Target, a bacterial putative heavy-metal chelation domain-containing protein: MSIMTEIRDMALSLAVDHPIPKIAGIVLPPFQPGEQECEDCRFMAMALEGGAAGLSYLLLPDDSADDYRRLSPQAFVGARPERYAEDFGGSDPVRNMLGLAAINAICQQVMRLTDGVPETAADSIGLMEIRDHDRVGMVGFFPPLFKYLHGSGAELVIVEKNPQLVDRYPNLPVTLDITQLKSCTKILCTSTTVLNGTLDEVLAQCRSAEHISVLGPTAGYFPDPLFARGVDVLGGRYVDDGFLLLKLIAEGKRWGGATRKLCFQKPR

Starting nanobody (VHH), numbered sequentially along the chain: QVQLQESGGGLVQAGGSLRLSCAASGSIISLYIVTWYRQAPGKQREWVATMLSDGSTDYASSVEGRFTLSRDNAKNTVYLQMNSLKPEDTAVYYCNLYRLGLNYWGQGTQVTVSS

Predicted complex (target, then binder):
Amino acid sequence: MSIMTEIRDMALSLAVDHPIPKIAGIVLPPFQPGEQECEDCRFMAMALEGGAAGLSYLLLPDDSADDYRRLSPQAFVGARPERYAEDFGGSDPVRNMLGLAAINAICQQVMRLTDGVPETAADSIGLMEIRDHDRVGMVGFFPPLFKYLHGSGAELVIVEKNPQLVDRYPNLPVTLDITQLKSCTKILCTSTTVLNGTLDEVLAQCRSAEHISVLGPTAGYFPDPLFARGVDVLGGRYVDDGFLLLKLIAEGKRWGGATRKLCFQKPR
Amino acid sequence: QVQLQESGGGLVQAGGSLRLSCAASGSIISLYIVTWYRQAPGKQREWVATMLSDGSTDYASSVEGRFTLSRDNAKNTVYLQMNSLKPEDTAVYYCNLYRLGLNYWGQGTQVTVSS
């Protein structure tokens, strides 16, 4: 069973066991294919009645642009978020985007109801405890990691899938070869690997790693399926005010103030 | 409501063995990450061993090779078999059940290893 299917099934089970409000609103920023400079501009959100909300990311191929633009935010109001969560793990990128937002909204509603939110967000990258002898594998690009490498003997390898990104960072150790993760002792992986369905492939290369972190704003669900796969830390964003979040995204403003860090650590 | 009870502690001579039990009620123990911790007086609580829901296990280096986790689903219980016990293993041992952001703790069971 894929990680996507397990996360979907977890959220649907939670929606059976807990009262989940209807969708109060959704925000869908403009989709600009090929634009890479403004990553914050590629987040959408779904808010439930009462203010719980879920982020998702516009990880869409160019040929999905028309399907995305045909979405009407008003059509979502009053629907149950489970209706969209059911689609997660399928082949449709727009349905996966919507499904993840719904999954995050459901999980964060349950976190509110059960007091299942971890205490004050920890420094997610600091929890990796990088030492001089470590070889750190980065899947995705995390500039904050560099301060933890400064003054240490730790090695870095950055695994990317896009050959054009190798040229963009000529002074960084970027590779297209995912098997370079096999020798890494510490792994930092973007949560977008859950959304694009590549996390299981990444984790298959990381079986000997001492520590695996999966980080990104779309990791707003419970960590249990990832802990079962050897992930030690899941870090994302908890939405404090879903209506403010929708407003800020709609206005093209920085939205971090509507959220706080969400950091789950595997029991050790 | 999920509850758990540790048992099996006691006084044992160095080199001896004990088996601790973590019995759950109100839910199925195989749904949880089950973790044993220990705390000696005046010291911080330390991790001992973890069993994931799929039954896979991991151990602290100080106990690896001497301690073994197992699970009996029919009794809804996880066991910690402790062999070759040392005076340094003397502590209160706590079982933790984790699922979906929630942690459940027992009251602990005392293990005392005399030389």

All structures and outcomes here are computed predictions rather than measurements, and real binding may differ.

## Candidate 1: Leu100Asp

Introduced into this binder, Leu100Asp is a major setback for predicted binding. In the parent sequence, this CDR3 leucine rests against the target's Met10, Phe222 and Asp224, and its backbone hydrogen-bonds to Asp224. With aspartate, the binder cannot be placed reliably on the target. A negative charge probably suits neither the nonpolar patch nor the acid beside it.

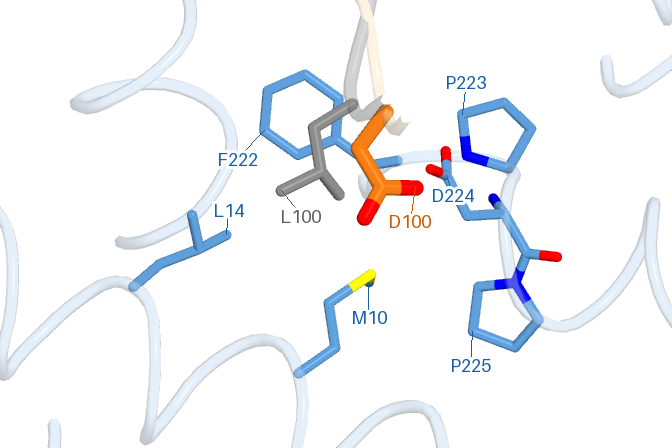
Leu100Asp laid onto the parent's pose, with the old side chain in gray, the new one in orange, and target residues including Met10, Phe222 and Asp224 in blue. Dashes in these pictures mark polar contacts in a single prediction; the description keeps to bonds found in a majority of the models.

## Candidate 2: Gly101Val

In the model, Gly101Val renders the binder far less sticky toward the target. The CDR3 glycine only grazes the target's Gly116, Phe222 and Phe264, yet the valine variant has no dependable binding mode. A branched side chain may crowd this spot, or the loop may need a backbone shape that glycine adopts more easily.

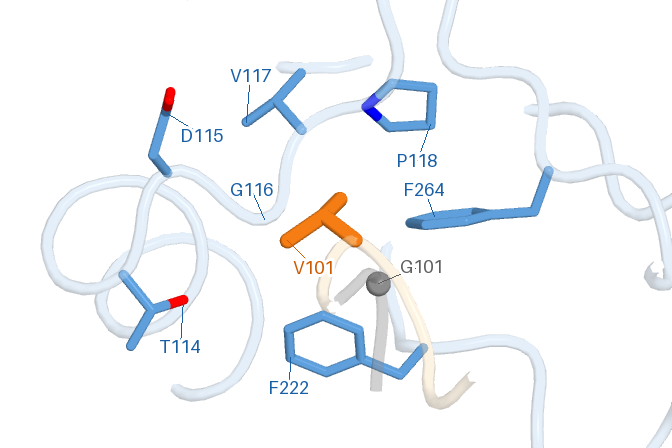
Gly101Val overlaid on the parent's pose, near target residues Gly116, Phe222 and Phe264.

## Candidate 3: Asp54Ser

The Asp54Ser variant is predicted to bind the target more strongly than the parent sequence. Position 54 lies in CDR2 at the edge of the interface, where aspartate and serine alike just brush Ala228 in a target helix. The contacts therefore do not explain the gain, although a small, neutral side chain may be easier to hold near the target than a charged one. Asp54Ser is carried forward.

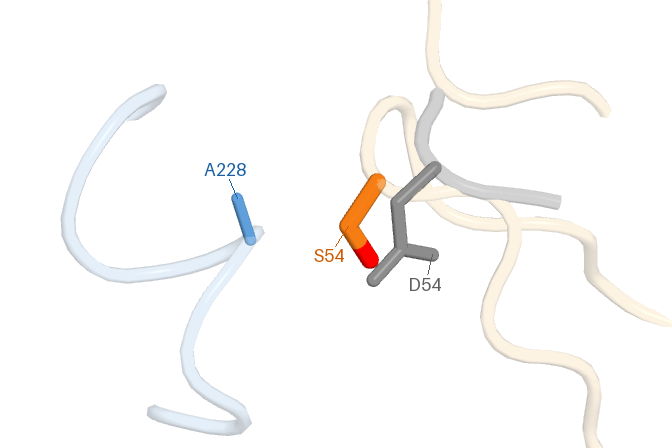
Asp54Ser beside the target's Ala228.

## Candidate 4: Tyr98Leu

The computed verdict on Tyr98Leu is strongly affinity-reducing. The CDR3 tyrosine lies against the target's Phe227 and Pro267, whereas leucine reaches only Pro267. The binder's framework residue Tyr37 also loses its packing against the target's Arg268 and its hydrogen bond to that residue's backbone, while binder Leu100 picks up a contact with target Leu14. The aromatic ring seems both to cover Phe227 and to help seat the rest of the binder. Tyr98 stays.

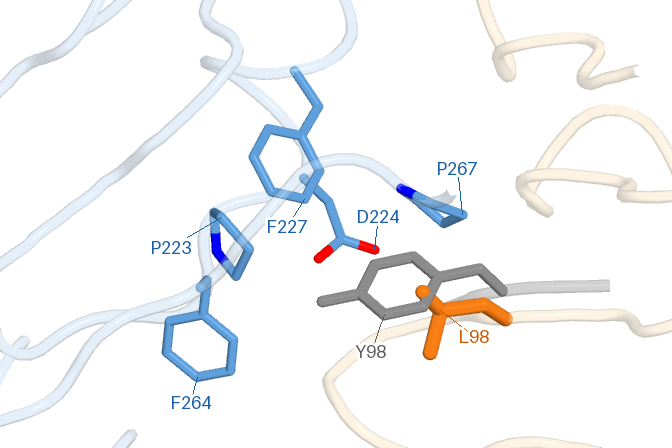
Tyr98Leu with target residues including Phe227 and Pro267.

## Candidate 5: Leu100Trp

Introduced into the binder, Leu100Trp gives a predicted affinity that is severely compromised. Tryptophan keeps leucine's contacts with the target's Met10, Phe222 and Asp224, including the backbone hydrogen bond, and also reaches target Leu14. These contacts alone do not account for the loss. The bulky indole may fit the patch awkwardly even while touching more of it.

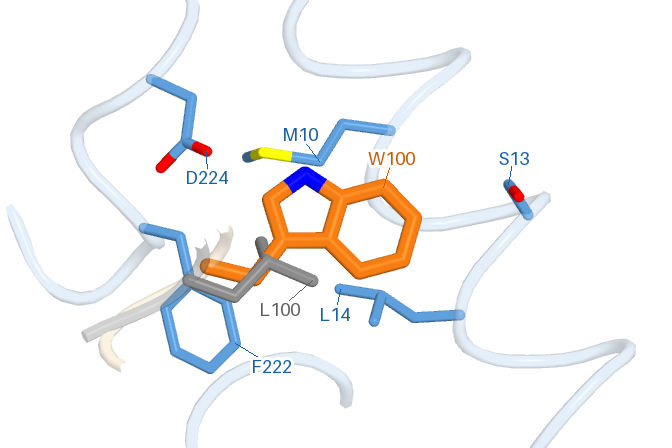
Leu100Trp among the target's Met10, Ser13, Leu14, Phe222 and Asp224.

## Candidate 6: Leu102Lys

In this binder, Leu102Lys is an improvement for modelled binding. The CDR3 leucine only skims the target's Thr114, Asp115 and Gly116. Lysine settles against Thr114 and hydrogen-bonds to its backbone, suggesting that a flexible chain with a polar tip better suits this stretch, where a helix gives way to a loop.

Contacts shift elsewhere too. The binder's Ser54 gains a hydrogen bond to the backbone of target Ala228, binder Ile33 moves from target Pro267 to Lys266, and binder Leu100 loses touch with target Met10. Leu102Lys joins Asp54Ser in the parent sequence.

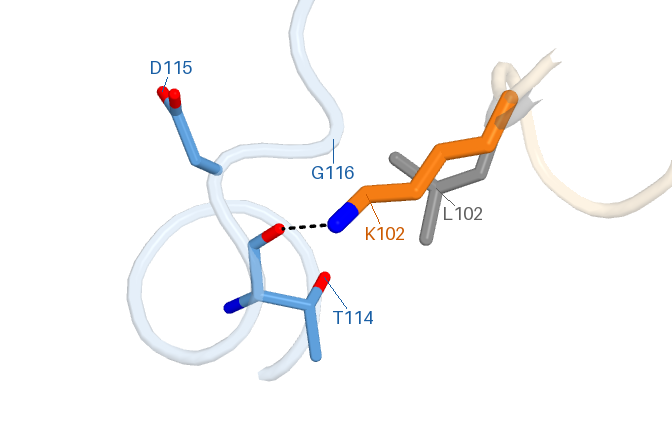
Leu102Lys alongside the target's Thr114, Asp115 and Gly116.

## Candidate 7: Arg99Lys

Arg99Lys is expected to leave the binder less sticky toward the target. Either residue at this CDR3 position makes only glancing contact with the target's Asp224, and the positive charge is retained, so the contacts offer no clear cause. Arginine might help support the loop's shape, and it remains in the parent sequence.

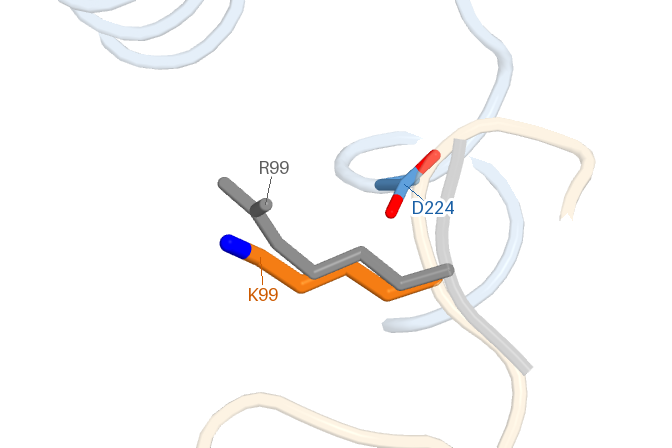
Arg99Lys near the target's Asp224.

## Candidate 8: Leu100Asn

The Leu100Asn variant is computed to bind far less strongly than the parent sequence. Leucine here sits against the target's Phe222 and Asp224, with its backbone hydrogen bond to Asp224 intact. With asparagine, no trustworthy arrangement of the complex emerges. Because the side chains are similar in size, the loss points to a need for nonpolar character.

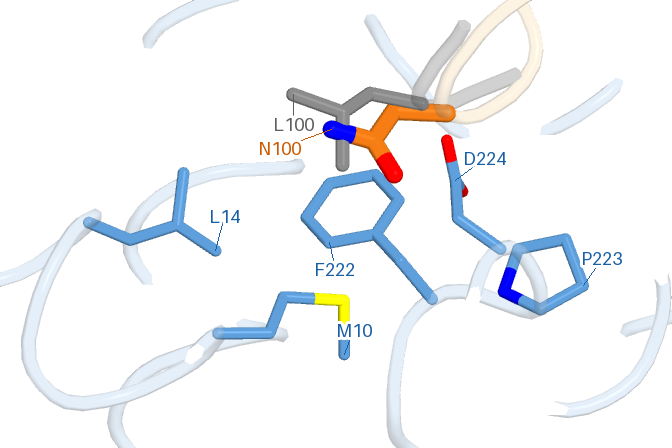
Leu100Asn superimposed on the parent's pose, with target residues including Phe222 and Asp224.

## Candidate 9: Ile33Glu

The prediction for Ile33Glu is sharply affinity-reducing. This CDR1 isoleucine nestles against the target's Phe227 and Lys266, while the glutamate variant's position on the target is uncertain. Glutamate could in principle pair with the lysine, but the cost of putting a charge against the phenylalanine ring probably outweighs any attraction.

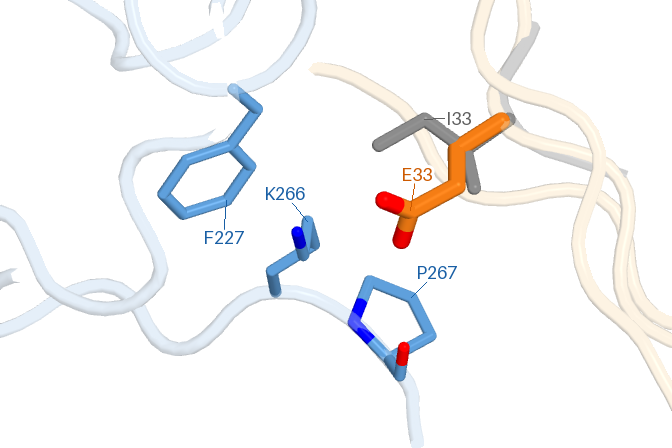
Ile33Glu laid onto the parent's pose, next to the target's Phe227, Lys266 and Pro267.

## Candidate 10: Ile33Val

With Ile33Val, the binder's modelled affinity is badly compromised. Valine touches the target's Pro267 in place of Phe227 and Lys266, and the binder's Leu100 regains target Met10. Valine is nonpolar and branched like isoleucine but one carbon smaller, so the reach needed to meet Phe227 appears to matter.

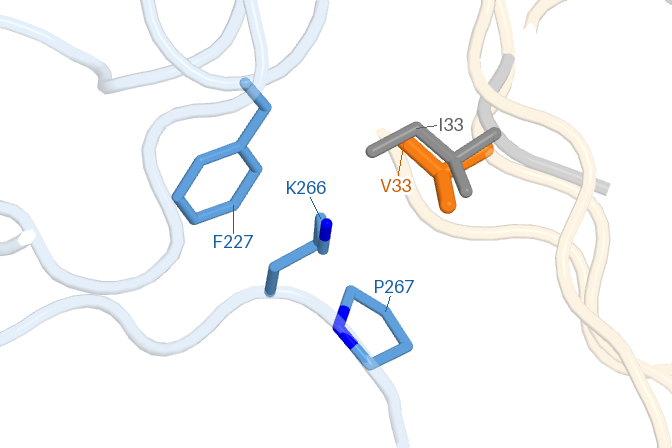
Ile33Val with the target's Phe227, Lys266 and Pro267.

## Candidate 11: Gly101Arg

Introduced into the parent sequence, Gly101Arg is a large setback for predicted binding. Where glycine hardly meets the target, arginine lies along its Gly116, Val117, Pro118 and Phe264 and hydrogen-bonds to the Gly116 backbone. However, the binder's Lys102 loses both its packing and its hydrogen bond at target Thr114, and binder Ile33 comes away from target Lys266. The new contacts seem to displace more useful ones. Together with the valine result, this suggests that the loop relies on glycine's small size or flexibility.

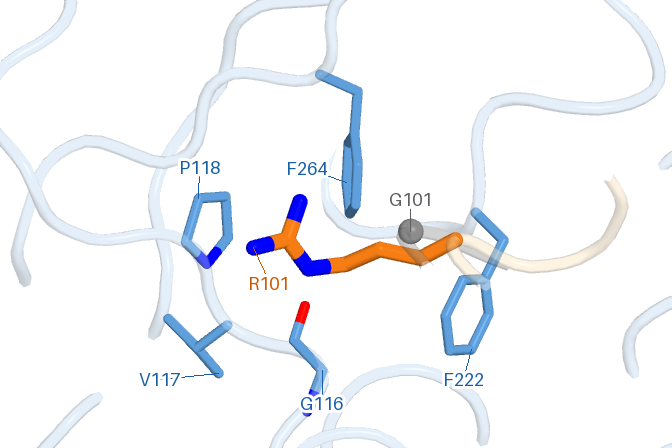
Gly101Arg among the target's Gly116, Val117, Pro118, Phe222 and Phe264.

## Candidate 12: Leu100Lys

As modelled, Leu100Lys makes the binder much less sticky toward the target. Leucine's fit against the target's Phe222 and Asp224 gives way to a complex with no well-defined geometry. Although lysine is opposite in charge to Asp224, the site apparently favors a nonpolar side chain. The parent's hydrogen bond to that aspartate comes from the binder's backbone and needs no charged group.

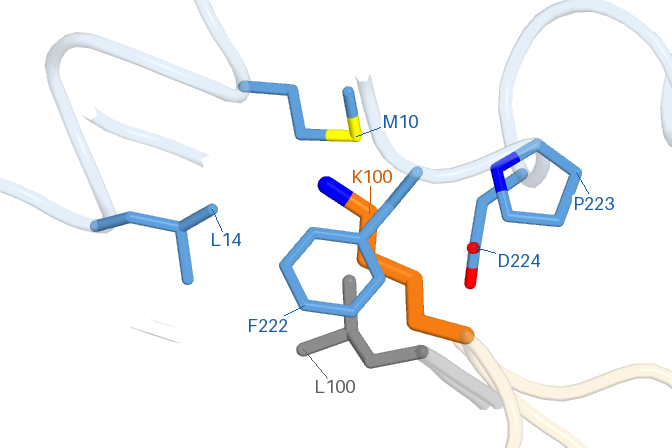
Leu100Lys overlaid on the parent's pose, near the target's Met10, Phe222 and Asp224.

## Candidate 13: Lys102Asn

The Lys102Asn variant is expected to bind less strongly than the parent sequence. Lysine's packing and hydrogen bond at the target's Thr114 disappear, and asparagine finds no lasting contact. The shifts that accompanied lysine also reverse: binder Ser54 loses its bond to target Ala228, binder Ile33 returns from target Lys266 to Pro267, and binder Leu100 again meets target Met10. Polarity alone seems insufficient, probably because asparagine is too short to reach the Thr114 backbone.

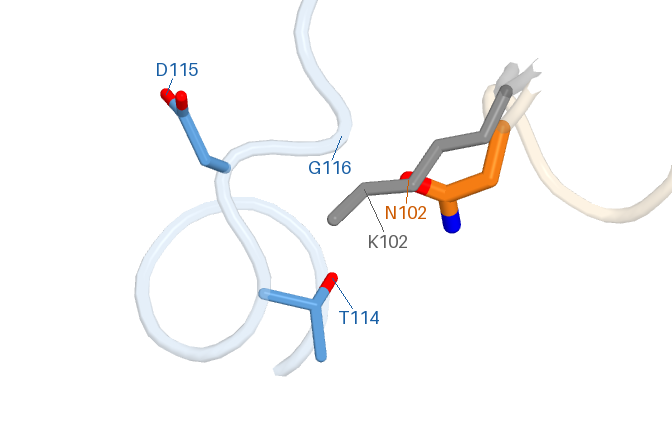
Lys102Asn beside the target's Thr114, Asp115 and Gly116.

## Candidate 14: Ile33Gln

Ile33Gln is predicted to be strongly affinity-reducing. Isoleucine contacts the target's Phe227 and Lys266, but with glutamine the binder has no convincing placement. Glutamine is uncharged, so the earlier glutamate result is unlikely to reflect charge alone. A polar group of either kind seems a poor partner for Phe227.

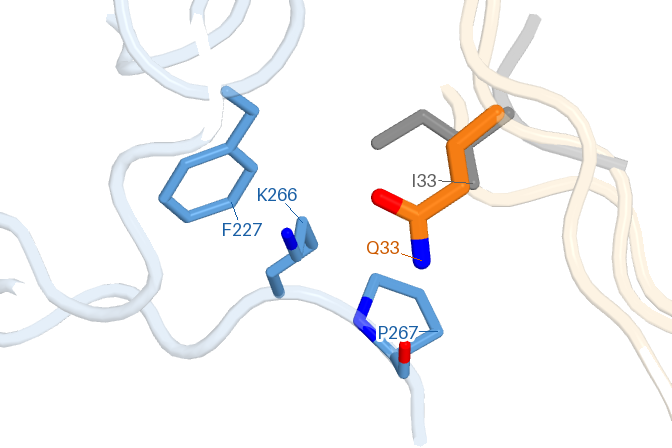
Ile33Gln superimposed on the parent's pose, with the target's Phe227, Lys266 and Pro267.

## Candidate 15: Asp58Tyr

Introduced into the binder, Asp58Tyr gives a computed affinity that is greatly weakened. The CDR2 aspartate forms a salt bridge with Arg268, the last residue of the target sequence. Tyrosine cannot supply that charge pairing, and the variant does not settle into a reliable complex. The salt bridge is probably an important anchor, though the ring's bulk may add to the loss.

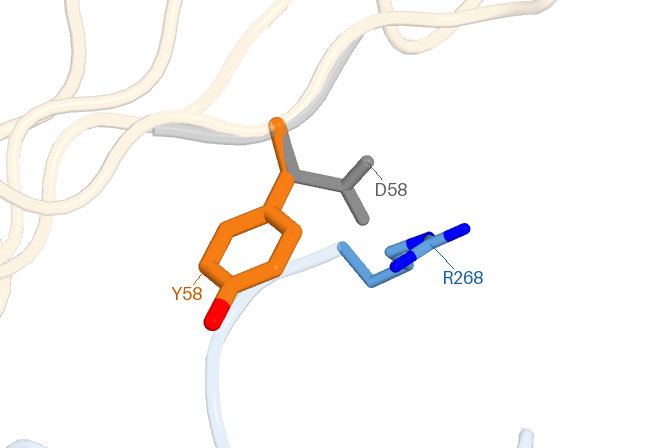
Asp58Tyr laid onto the parent's pose, beside the target's Arg268.

## Candidate 16: Leu100Phe

In this binder, Leu100Phe is a setback for predicted binding. Phenylalanine preserves the contacts with the target's Phe222 and Asp224, along with the backbone hydrogen bond, and adds target Met10 and Leu14. Meanwhile, binder Ile33 slips from target Lys266 to Pro267. The loss is milder than those of the other mutations at position 100, consistent with a site that prefers nonpolar side chains but accommodates them less well as they grow beyond leucine. Leu100 is kept.

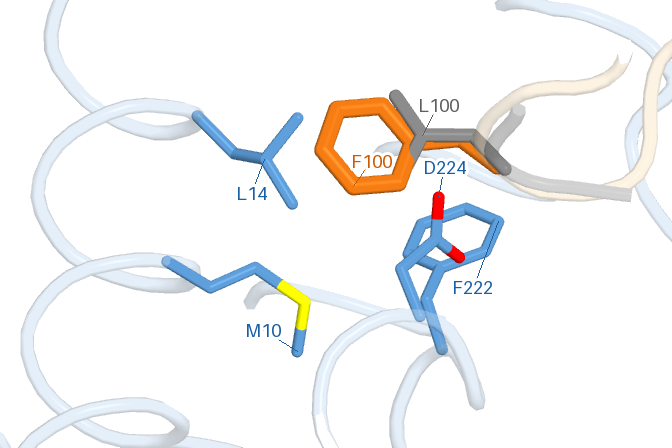
Leu100Phe among the target's Met10, Leu14, Phe222 and Asp224.

## The resulting design

The best design overall is candidate 6, Asp54Ser/Leu102Lys, which is predicted to bind far better than the starting nanobody.

Its sequence: QVQLQESGGGLVQAGGSLRLSCAASGSIISLYIVTWYRQAPGKQREWVATMLSSGSTDYASSVEGRFTLSRDNAKNTVYLQMNSLKPEDTAVYYCNLYRLGKNYWGQGTQVTVSS

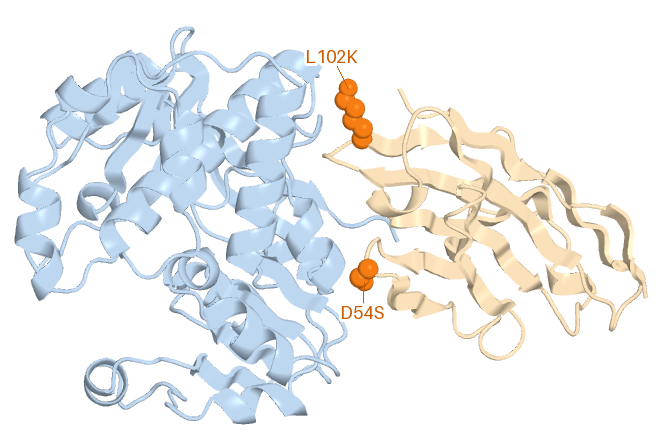
The whole final complex, with the target in pale blue, the binder in pale orange and the Asp54Ser/Leu102Lys side chains as orange spheres.

## What this target wants from a binder

The predictions favor a closely fitted, largely nonpolar core. On the binder, this means isoleucine at 33 against the target's Phe227 and Lys266, an aromatic tyrosine at 98 against its Phe227 and Pro267, and leucine at 100 against its Phe222, with a backbone hydrogen bond to its Asp224. They also favor an acidic residue at binder position 58 to pair with the target's Arg268, which the binder's Tyr37 and Trp47 flank.

At the rim, the predictions favor side chains that can hydrogen-bond to the target's backbone: a small, neutral serine at 54 for Ala228 and a long lysine at 102 for Thr114. The binder's Gly101 and Arg99 are best retained despite their slight contact with the target.

The changes to avoid, by these predictions, are polar or charged residues at 33 and 100, smaller side chains at 33 and 98, aromatic rings at 100, added bulk at 101 and replacement of the acid at 58. Touching more of the target does not by itself improve modelled binding.